Student: How does a nanobody grip a surface where greasy helix side chains lie among charged ones, so that covering the former risks burying the latter? The target is the CobQ/CobB/MinD/ParA nucleotide binding domain-containing protein from Actinomycetes.

Target: MARVHVIANQKGGVGKTTVTVNLAAVVADTLGGSTDAPPVLGVSTDPQASMLEWANRVGDALPFDFEQCHDNPALLSKLRDIDRYAHIFVDTPGSLEDESILRTVLAQADDVIVPLEPEPMSFSPAARSIQRLVVPLGVPWRVLLNNWDPRDGEADLTQTREYAAARGWPCFNTVVRHYKLHTRASAEGVTVVQYAKNRVALEARQDFFKLALEVLGGQGGTARHAAVSANGDPANDATVGVYGVNAGEHAREA

Starting nanobody: QVQLVESGGGLVQAGGSLRLSCAASGSDFSAYIMGWYRQAPGKERELVAAIAANGRRTYYADSVKGRFTISRDNAKNTVYLQMNSLKPEDTAVYYCAAVLILAGRMYWGQGTQVTVSS

Predicted structure:
């Protein structure tokens, strides 16, 4: 059975397509380099076809298989049953008008990645998506702090972490930085694993490699390293475990 | 399932070097991303370095770049962490980790203590 990873947020422009493409590419790349039949599928459900345009530019060099199926509910309702793939990454619509497609995809999710930009205008839309669409699924989910520009300093990142912590939202430890490279990579039809130009490209690849480890490893530190001997477990822990699955019991054994 | 056994930890003076080893058994080593994590007292476990199954992609935390080197020997089912120019802030329990790529599962070793004295 394939594991279905859904990248979801109803706010547009939060980097869902960039996250989906580069995460799928890095996961495919870690399987021992290129292969003619990678066990990774990227699925676009966005009617704007951004991921399809990316795939067309890359052509045969795309390191994962790709399907455009924003209007194919039969395929979307059976994603988990596609035995050819180990991992399926689904890019979701960024518009409220496409909520029925989003709900169909979320019903197939084994986990959900919620990209969140570190700016206050992004907070309420993300909270609504989480509360209305993600939490009711009862599957693991985590917020991904995305498009953070280190040149802006850490204040926005800290504020975003505090907002998430106040709501008990689990977050990835990974922060995906904002790189001008992502805009160029999209225009050139390449992924971060293929764009080996300079130090910035290396940093972008490392962000997604770290993210892939957290996605593939589930809760990371759940091997029950009980170093929480402080016993003062304050409420503002933004690193609190994945919602809906207790620490240490994430399907590491399924 | 894979089993992981770390070795090579110990006490070392600041500026010194250690080499950690993690031997894997019970499964196909080439199916795993291998990583080193560390946890200092009172802190959360953090990723230090990772290496893809084919050895071609690596990750290093900013705090260790240029000082630590991860490598793997698939013939010996072993991953290594060469730690040079050690600092007191590198003091931690170091854990070997293996991520089974196709199943999306993570396995941990028991950990080995590294202590860097000033």
């Amino acid at each position: 059975m394939a594991r279905v990873h859904v990248i979801a947020n109803q706010k547009g422009g939060v980097g869902k397509t960039t996250v989906t493409v580069n995460l799928a590419a890095v996961v495919a790349d870690t399987l021992g380099g290129s292969t003619d039949a990678p066990p990774v599928l990227g699925v676009s459900t966005d009617p704007q076809a951004s991921m399809l345009e990316w795939a067309n530019r890359v052509g045969d060099a795309l390191p994962f298989d790709f399907e455009q199926c924003h209007d194919n509910p039969a395929l979307l309702s059976k994603l988990r049953d596609i035995d050819r793939y180990a991992h399926i990454f689904v890019d979701t619509p960024g518009s409220l008008e496409d909520e029925s497609i989003l709900r169909t995809v979320l019903a197939q999710a084994d986990d959900v990645i919620v990209p969140l930009e570190p700016e206050p205008m992004s907070f309420s839309p993300a909270a609504r998506s989480i509360q209305r669409l993600v939490v009711p699924l009862g599957v693991p989910w985590r917020v991904l702090l995305n498009n953070w520009d280190p040149r802006d300093g850490e204040a926005d990142l800290t504020q975003t972490r505090e907002y998430a912590a106040a709501r008990g939202w689990p977050c990835f430890n990974t922060v995906v930085r904002h790189y001008k490279l992502h805009t160029r990579a999209s225009a050139e039809g390449v992924t971060v694993v293929q764009y080996a130009k300079n130090r910035v490209a290396l940093e972008a690849r490392q962000d997604f490699f770290k993210l892939a480890l957290e996605v593939l490893g589930g809760q990371g530190g759940t091997a029950r390293h009980a170093a929480v001997s402080a016993n003062g477990d304050p409420a503002n822990d933004a690193t609190v475990g994945v919602y809906g699955v207790n620490a240490g019991e994430h399907a590491r054994e399924a | 399932q894979v089993q992981l056994v770390e070795s090579g930890g110990g006490l070392v003076q600041a500026g010194g070097s250690l080499r950690l080893s993690c031997a894997a058994s019970g499964s196909d080593f080439s199916a795993y991303i291998m990583g080193w994590y560390r946890q200092a007292p009172g802190k959360e476990r953090e990723l230090v370095a990772a290496i893809a199954a084919n050895g071609r992609r690596t990750y290093y935390a900013d705090s260790v770049k240029g000082r630590f080197t991860i490598s793997r020997d698939n013939a010996k089912n072993t991953v290594y962490l060469q730690m040079n120019s050690l600092k007191p802030e590198d003091t931690a329990v170091y854990y070997c980790a293996a991520v089974l790529i196709l199943a999306g599962r993570m396995y941990w070793g028991q950990g080995t203590q590294v202590t860097v004295s000033s």

Tutor: It has to match both shape and polarity. All structures and binding outcomes here are computed, not measured. Numbering is sequential along each chain, not an antibody scheme. Mutated residues are always the binder's, and the residues they touch are the target's.

Student: In CDR3, Val99 packs against target Leu216, and the Gly104 backbone hydrogen-bonds to Arg3. Is Val99 to Trp with Gly104 to Tyr expected to keep, gain or lose binding?

Tutor: Likely to lose binding, so the start remains the running best. Both rings find contacts, Trp99 with Leu213 and Leu216, Tyr104 around Arg3 and His87. But the binder shifts and loses packing elsewhere, on Leu213 and Ala86. The added bulk may displace it.

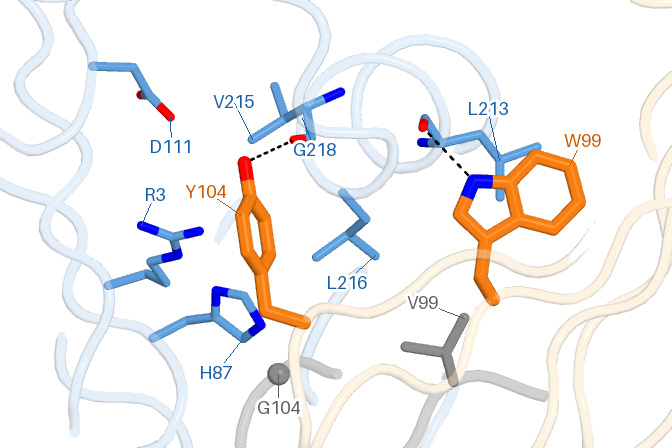
Gly104 to Tyr and Val99 to Trp near target Arg3, Leu213 and Leu216, with old side chains gray, new ones orange and target residues blue. Only one of the repeated predictions is pictured each time, with dashes for its possible hydrogen bonds; a bond that most other predictions lack is treated as absent in the text.

Student: Ala53 in CDR2 grazes target Thr30, and Gly104 bonds to Arg3. Give a verdict on Ala53 to Gln with Gly104 to Leu: tighter, looser or the same?

Tutor: Predicted far looser, with no reliable binding arrangement. Either larger side chain might crowd a close approach.

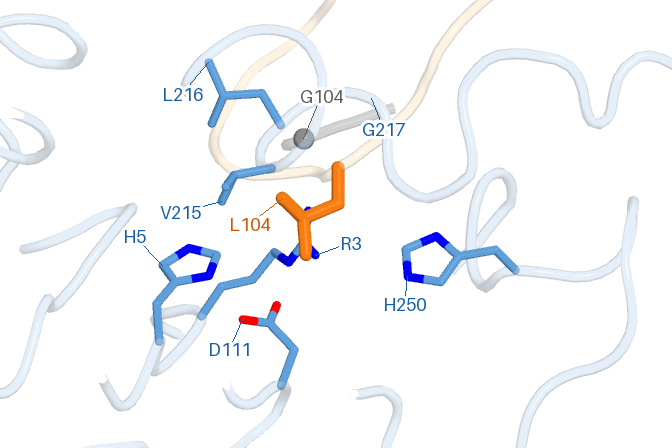
Gly104 to Leu, overlaid on the earlier pose, near target Arg3, Val215 and Leu216.

Student: Ile33 in CDR1 rests on target Thr30, Phe209 and Leu213. Ala50 meets Phe209, Thr58 skims Gln206 and Phe209, and Ile101 contacts Thr30, Leu31 and His87. Do Ile33 to Arg, Ala50 to Tyr, Thr58 to Ile and Ile101 to Tyr together improve or spoil binding?

Tutor: They spoil it badly in the prediction, leaving no trustworthy pose. Putting charge and large rings against a hydrophobic patch is a plausible cause, but blame cannot be divided.

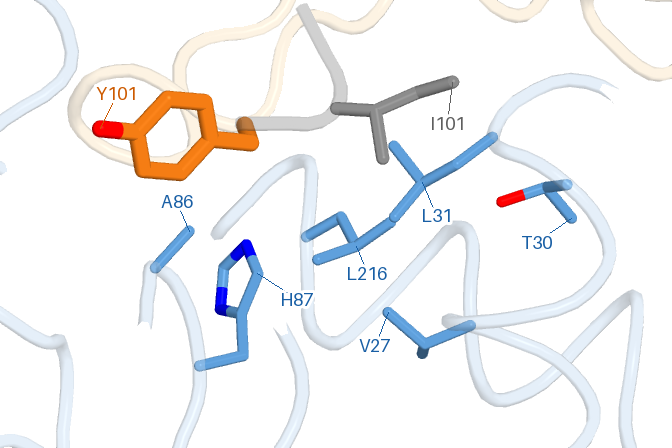
Ile101 to Tyr, overlaid on the earlier pose, near target Thr30, Leu31 and His87.

Student: Arg57 forms a salt bridge with target Asp29 and bonds to the Val193 backbone, close to the like-charged Arg205. Leu102 touches Leu31, Pro39 and Ala86. Could Arg57 to Lys with Leu102 to Phe weaken the interaction?

Tutor: Yes, it likely weakens it greatly, and the model cannot place the binder with confidence. Lysine keeps the charge, so the ring's shape is a suspect, though neither mutation appears alone.

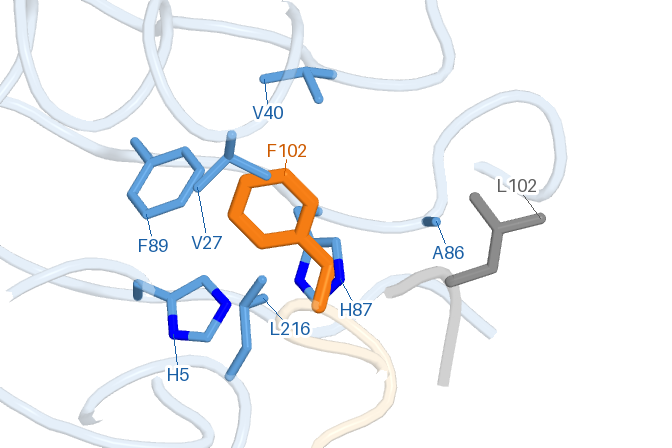
Leu102 to Phe, overlaid on the earlier pose, near target Val27, Ala86 and His87.

Student: Ile101 lies against target Thr30 and Leu31, its backbone bonded to His87, while Tyr107 has no lasting contact. Before I order Ile101 to Val with Tyr107 to Phe, does it hurt binding?

Tutor: No, it is predicted to help, and this mutant becomes the running best. Val101 keeps Leu31 and the His87 bond, and Phe107 stays clear of the target. A shorter branched side chain may fit more easily, but the contacts show no obvious cause.

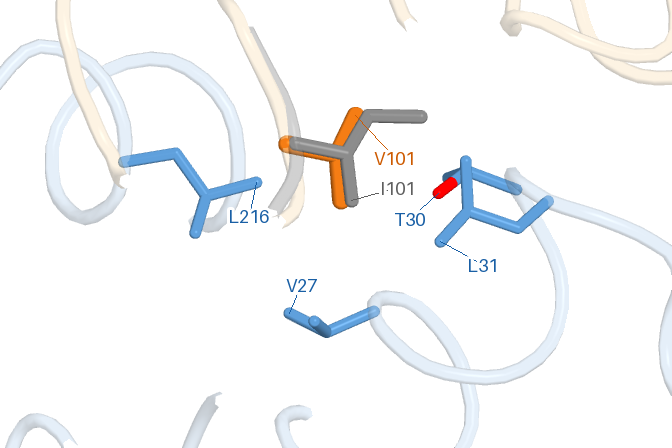
Ile101 to Val near target Thr30, Leu31 and Leu216.

Student: Ala53 and Asn54 now hydrogen-bond to the target backbone around Asp29 and Thr30, and the Thr58 backbone to Gln206. Arg105 contacts Leu216, Glu253 and Ala254. What is expected of Ala53 to Leu, Asn54 to Thr, Thr58 to Gln and Arg105 to Ile?

Tutor: Likely a large loss of binding, with no credible complex. Remodelling so much of CDR2 may disturb its hydrogen bonds, although the CDR3 mutation could also contribute.

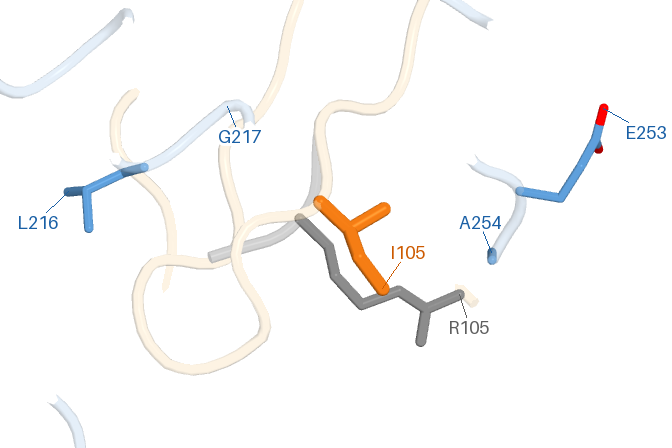
Arg105 to Ile, overlaid on the earlier pose, near target Leu216, Glu253 and Ala254.

Student: Tyr32 makes no regular contact, and Gly104 only brushes target Arg3, His87 and the Leu216 region. Tyr32 to Asn with Gly104 to Ala: tighter, looser or the same?

Tutor: Tighter, by prediction, and both mutations join the running best. Ala104 packs against Arg3 and Leu216, while Asn32 stays free. The binder shifts, bringing its Val101 onto Thr30 and Leu216. Perhaps a methyl fills a space too small for leucine or tyrosine, though the pairing leaves credit uncertain.

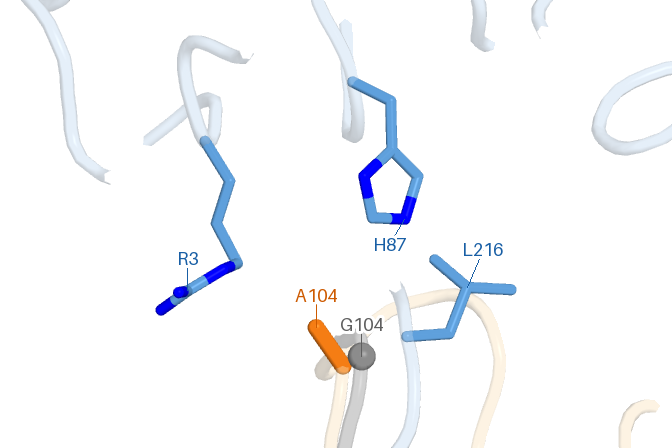
Gly104 to Ala near target Arg3, His87 and Leu216, with the old binder overlaid on the new pose.

Student: Ala52 sits on target Thr30 and Phe209, and Phe107 has no stable partner. Does Ala52 to Ser with Phe107 to Tyr tend to improve or spoil binding?

Tutor: It seems to do neither in the model, so neither is kept. Ser52 retains both contacts, presumably because it is still small. Tyr107 reaches Glu253 and Ala254 at the target's C terminus without evident benefit.

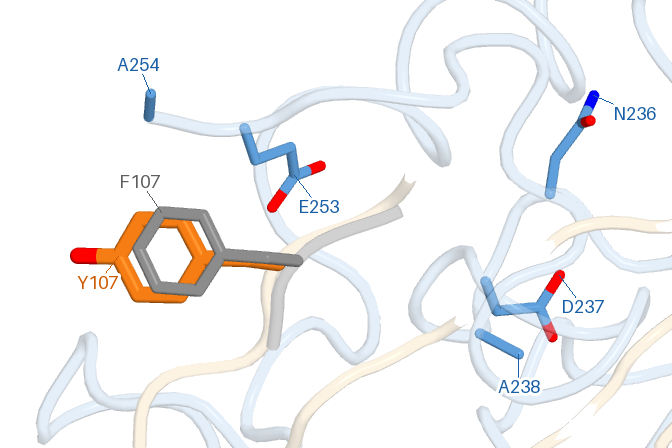
Phe107 to Tyr near target Glu253 and Ala254.

Student: Arg57 still pairs with target Asp29, and Ala103 just reaches Arg3. Could Arg57 to Leu with Ala103 to Asn weaken the interaction?

Tutor: Unlikely; predicted binding stays similar, and the running best stands. Leu57 packs against Phe209, and Asn103 remains peripheral. The binder's Arg56 takes over the Asp29 salt bridge, which may offset that loss and the loss of several CDR2 backbone bonds.

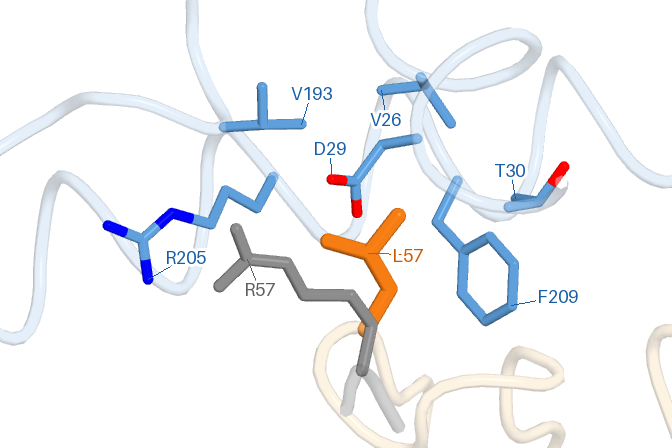
Arg57 to Leu near target Asp29, Arg205 and Phe209.

Student: The Thr58 backbone bonds to target Gln206, and Tyr59 lies across Gln206, Phe209 and Lys210. Would Thr58 to Met with Tyr59 to Arg hurt binding?

Tutor: Yes, modelled binding suffers severely, and no dependable pose emerges. Arginine would remove an aromatic face from Phe209 and bring positive charge near Lys210. That is plausible, but the methionine may share responsibility.

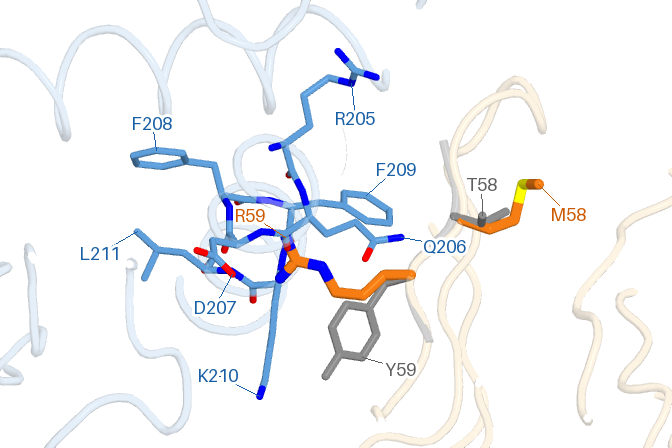
Tyr59 to Arg and Thr58 to Met, overlaid on the earlier pose, near target Gln206, Phe209 and Lys210.

Student: Ala103 hardly touches target Arg3, and Phe107 has no consistent contact. Should Ala103 to Ser with Phe107 to Leu keep, gain or lose binding?

Tutor: Likely to lose it. Neither new residue adds a contact, yet the binder moves, and its Leu47, Ala53 and Asn54 lose interactions with Leu213 and Thr30. Local contacts don't explain this; the shape of CDR3 may have changed.

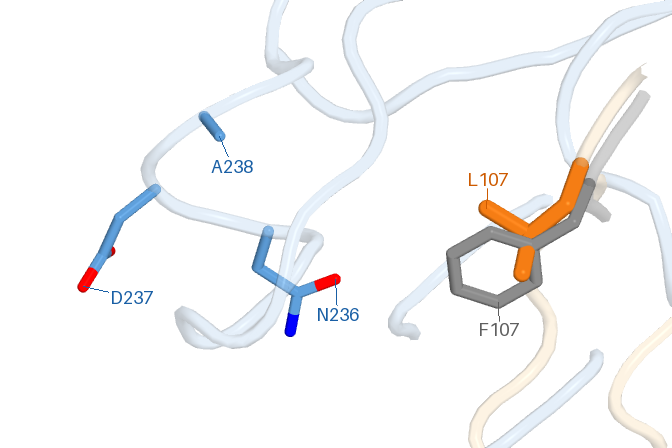
Phe107 to Leu near target Asn236, Asp237 and Ala238.

Student: Ala50 packs against target Phe209, and Arg105 now only skims Leu216. Your verdict on Ala50 to Gly with Arg105 to His?

Tutor: Looser, the model suggests. Gly50 scarcely reaches Phe209, His105 remains marginal, and several contacts with Thr30 disappear as the binder shifts. Removing the methyl probably leaves a gap, though histidine's part is unresolved.

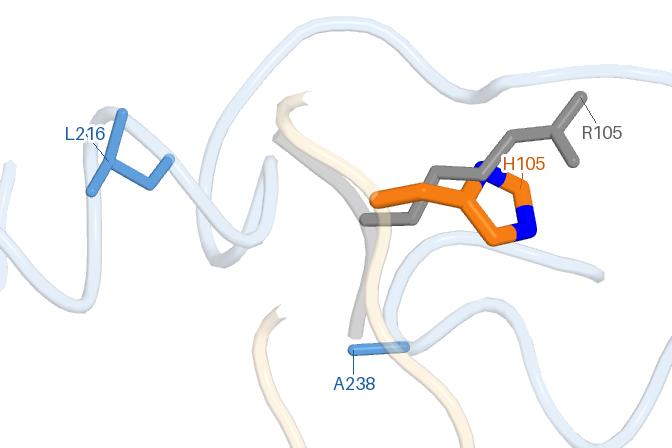
Arg105 to His near target Leu216 and Ala238.

Student: Ile33 spans target Thr30, Phe209 and Leu213, and the Ala53 backbone bonds to Thr30. Does Ile33 to Ala with Ala53 to Ser improve or spoil binding?

Tutor: It is predicted to spoil it drastically, with no convincing placement. Alanine would likely hollow out the hydrophobic centre. However, every mutant altering Ala53 has also fared very poorly, so either position could matter.

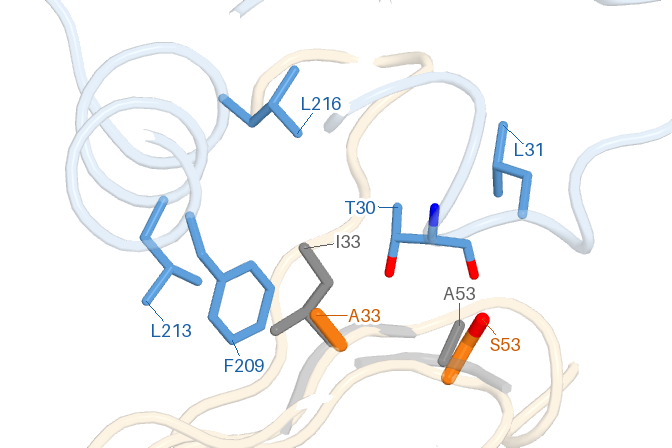
Ile33 to Ala and Ala53 to Ser, overlaid on the earlier pose, near target Thr30, Phe209 and Leu213.

Student: Val99 touches target Leu213 and Leu216, Leu102 touches Pro39, Arg105 grazes Leu216, and Phe107 is unengaged. Could Val99 to Leu, Leu102 to Arg, Arg105 to Lys and Phe107 to Tyr weaken the interaction?

Tutor: Unlikely; it should stay similar in the prediction, and none is adopted here. Leu99 keeps both partners, while Arg102 meets Ala86 and bonds through its backbone to His87. Lys105 and Tyr107 add little. CDR2 loses contacts with Thr30, so gains and losses may cancel.

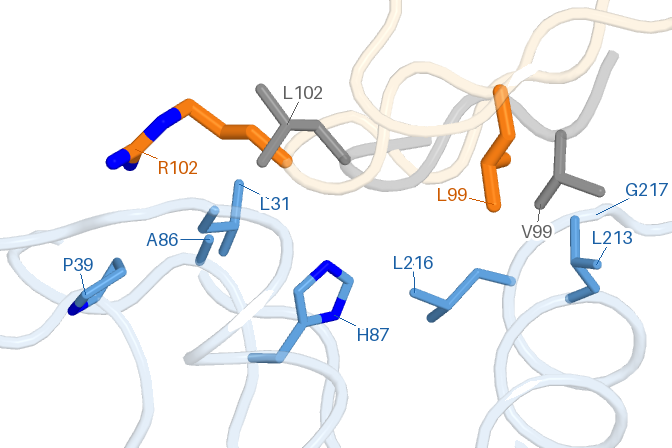
Val99 to Leu and Leu102 to Arg near target Ala86, His87, Leu213 and Leu216.

Student: Arg57 bonds to target Asp29 and Val193 beside Arg205, and Thr58 to Gln206. Val99 covers Leu213 and Leu216, which Arg105 brushes. Before I order Arg57 to Leu, Thr58 to Ile, Val99 to Leu and Arg105 to Lys, do they hurt binding?

Tutor: No, they are predicted to help, and all four enter the running best. Leu57 packs against Asp29, Arg205 and Phe209, and Leu99 holds both leucines. Ile58 and Lys105 touch only lightly. The binder shifts, giving up some Thr30 contacts, but its Asn32 bonds to the Thr30 backbone and its Asn54 and Arg56 engage Asp29.

Relieving repulsion from Arg205 while still satisfying Asp29 may contribute. Yet Leu57, Leu99 and Lys105 have each appeared in neutral mutants, and Ile58 is never isolated, so credit goes to the combination.

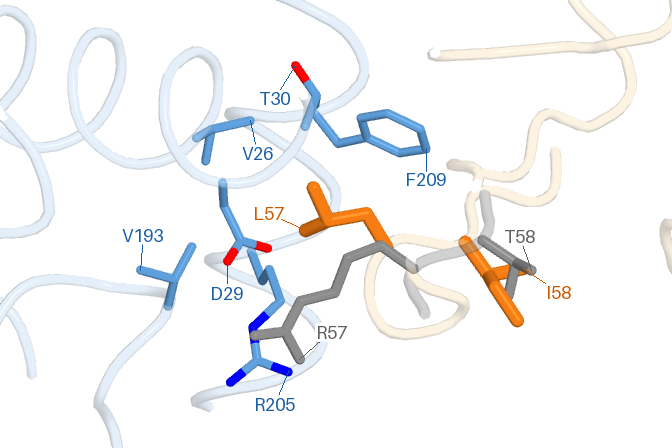
Arg57 to Leu and Thr58 to Ile near target Asp29, Arg205 and Phe209.

Student: Asp28 and Gly55 have no steady partners, Ala52 meets target Phe209, and Ala103 skims Arg3. Should Asp28 to Thr, Ala52 to Ser, Gly55 to Glu and Ala103 to Asn keep, gain or lose binding?

Tutor: Likely to keep it, leaving the running best unchanged. Thr28 and Glu55 stay off the target, Ser52 packs more lightly, and the Asn103 backbone bonds to Arg3. These changes seem too peripheral or mild to matter.

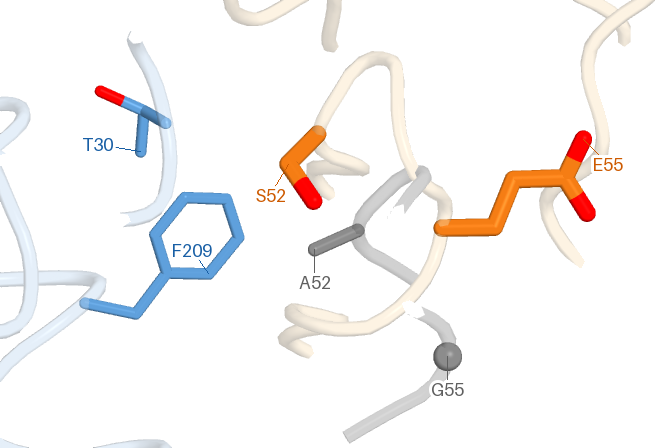
Ala52 to Ser and Gly55 to Glu, shown with target Thr30 and Phe209.

Student: Asn32 bonds to the target's Thr30 backbone, and Leu57 rests on Asp29, Arg205 and Phe209. Asn32 to Asp with Leu57 to Asn: tighter, looser or the same?

Tutor: About the same, as modelled, so neither is retained. Asp32 loses the bond, but Asn57 makes one to Asp29 and still touches Phe209, and the binder's Ile58 backbone bonds to Gln206. The exchanges may balance.

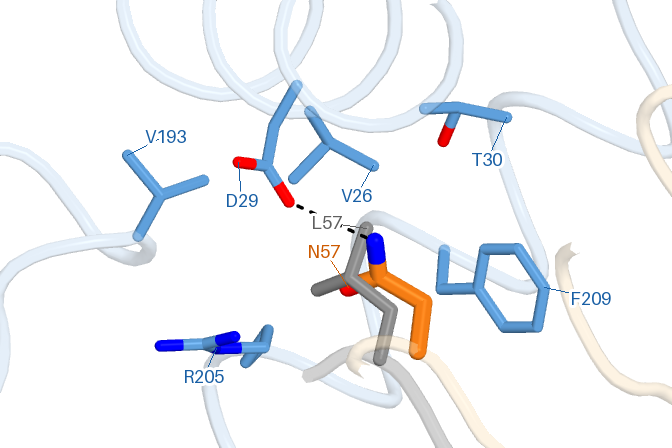
Leu57 to Asn near target Asp29, Arg205 and Phe209.

Student: Which design is best overall?

Tutor: The one carrying Tyr32 to Asn, Arg57 to Leu, Thr58 to Ile, Val99 to Leu, Ile101 to Val, Gly104 to Ala, Arg105 to Lys and Tyr107 to Phe. Its predicted binding is far better than the start's, and its interface is modelled confidently.

Final nanobody: QVQLVESGGGLVQAGGSLRLSCAASGSDFSANIMGWYRQAPGKERELVAAIAANGRLIYYADSVKGRFTISRDNAKNTVYLQMNSLKPEDTAVYYCAALLVLAAKMFWGQGTQVTVSS

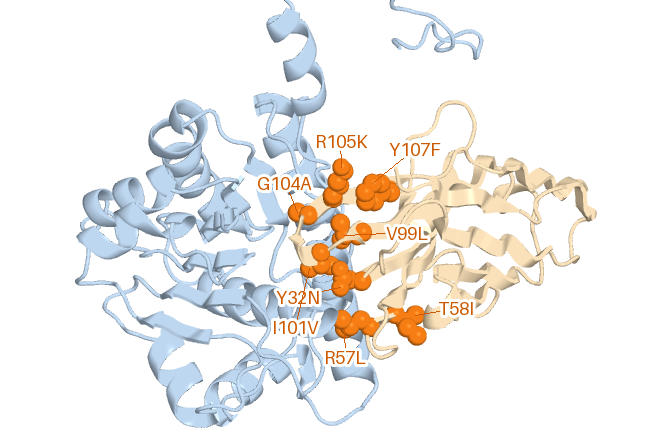
The whole final complex, with the target pale blue, the binder pale orange and side chains differing from the start as orange spheres.

Student: So what does this target want?

Tutor: The predictions favor hydrophobic cover for target Phe209, Leu213 and Leu216, supplied by binder Ile33, small residues at 50 and 52, aromatic Tyr59 and aliphatic Leu99. In CDR3 they favor compact Val101 against target Leu31, its backbone bonded to His87, and Ala104 beside Arg3 and Leu216. Target Asp29 and Thr30 suit polar partners, here binder Asn32, Asn54 and Arg56, which allows an uncharged residue at 57.

They disfavor bulk at 104, tryptophan at 99, glycine or tyrosine at 50, phenylalanine at 102, and the tested replacements of Ile33, Ala53 and Tyr59. Every mutant combines mutations, so each of these preferences is an inference.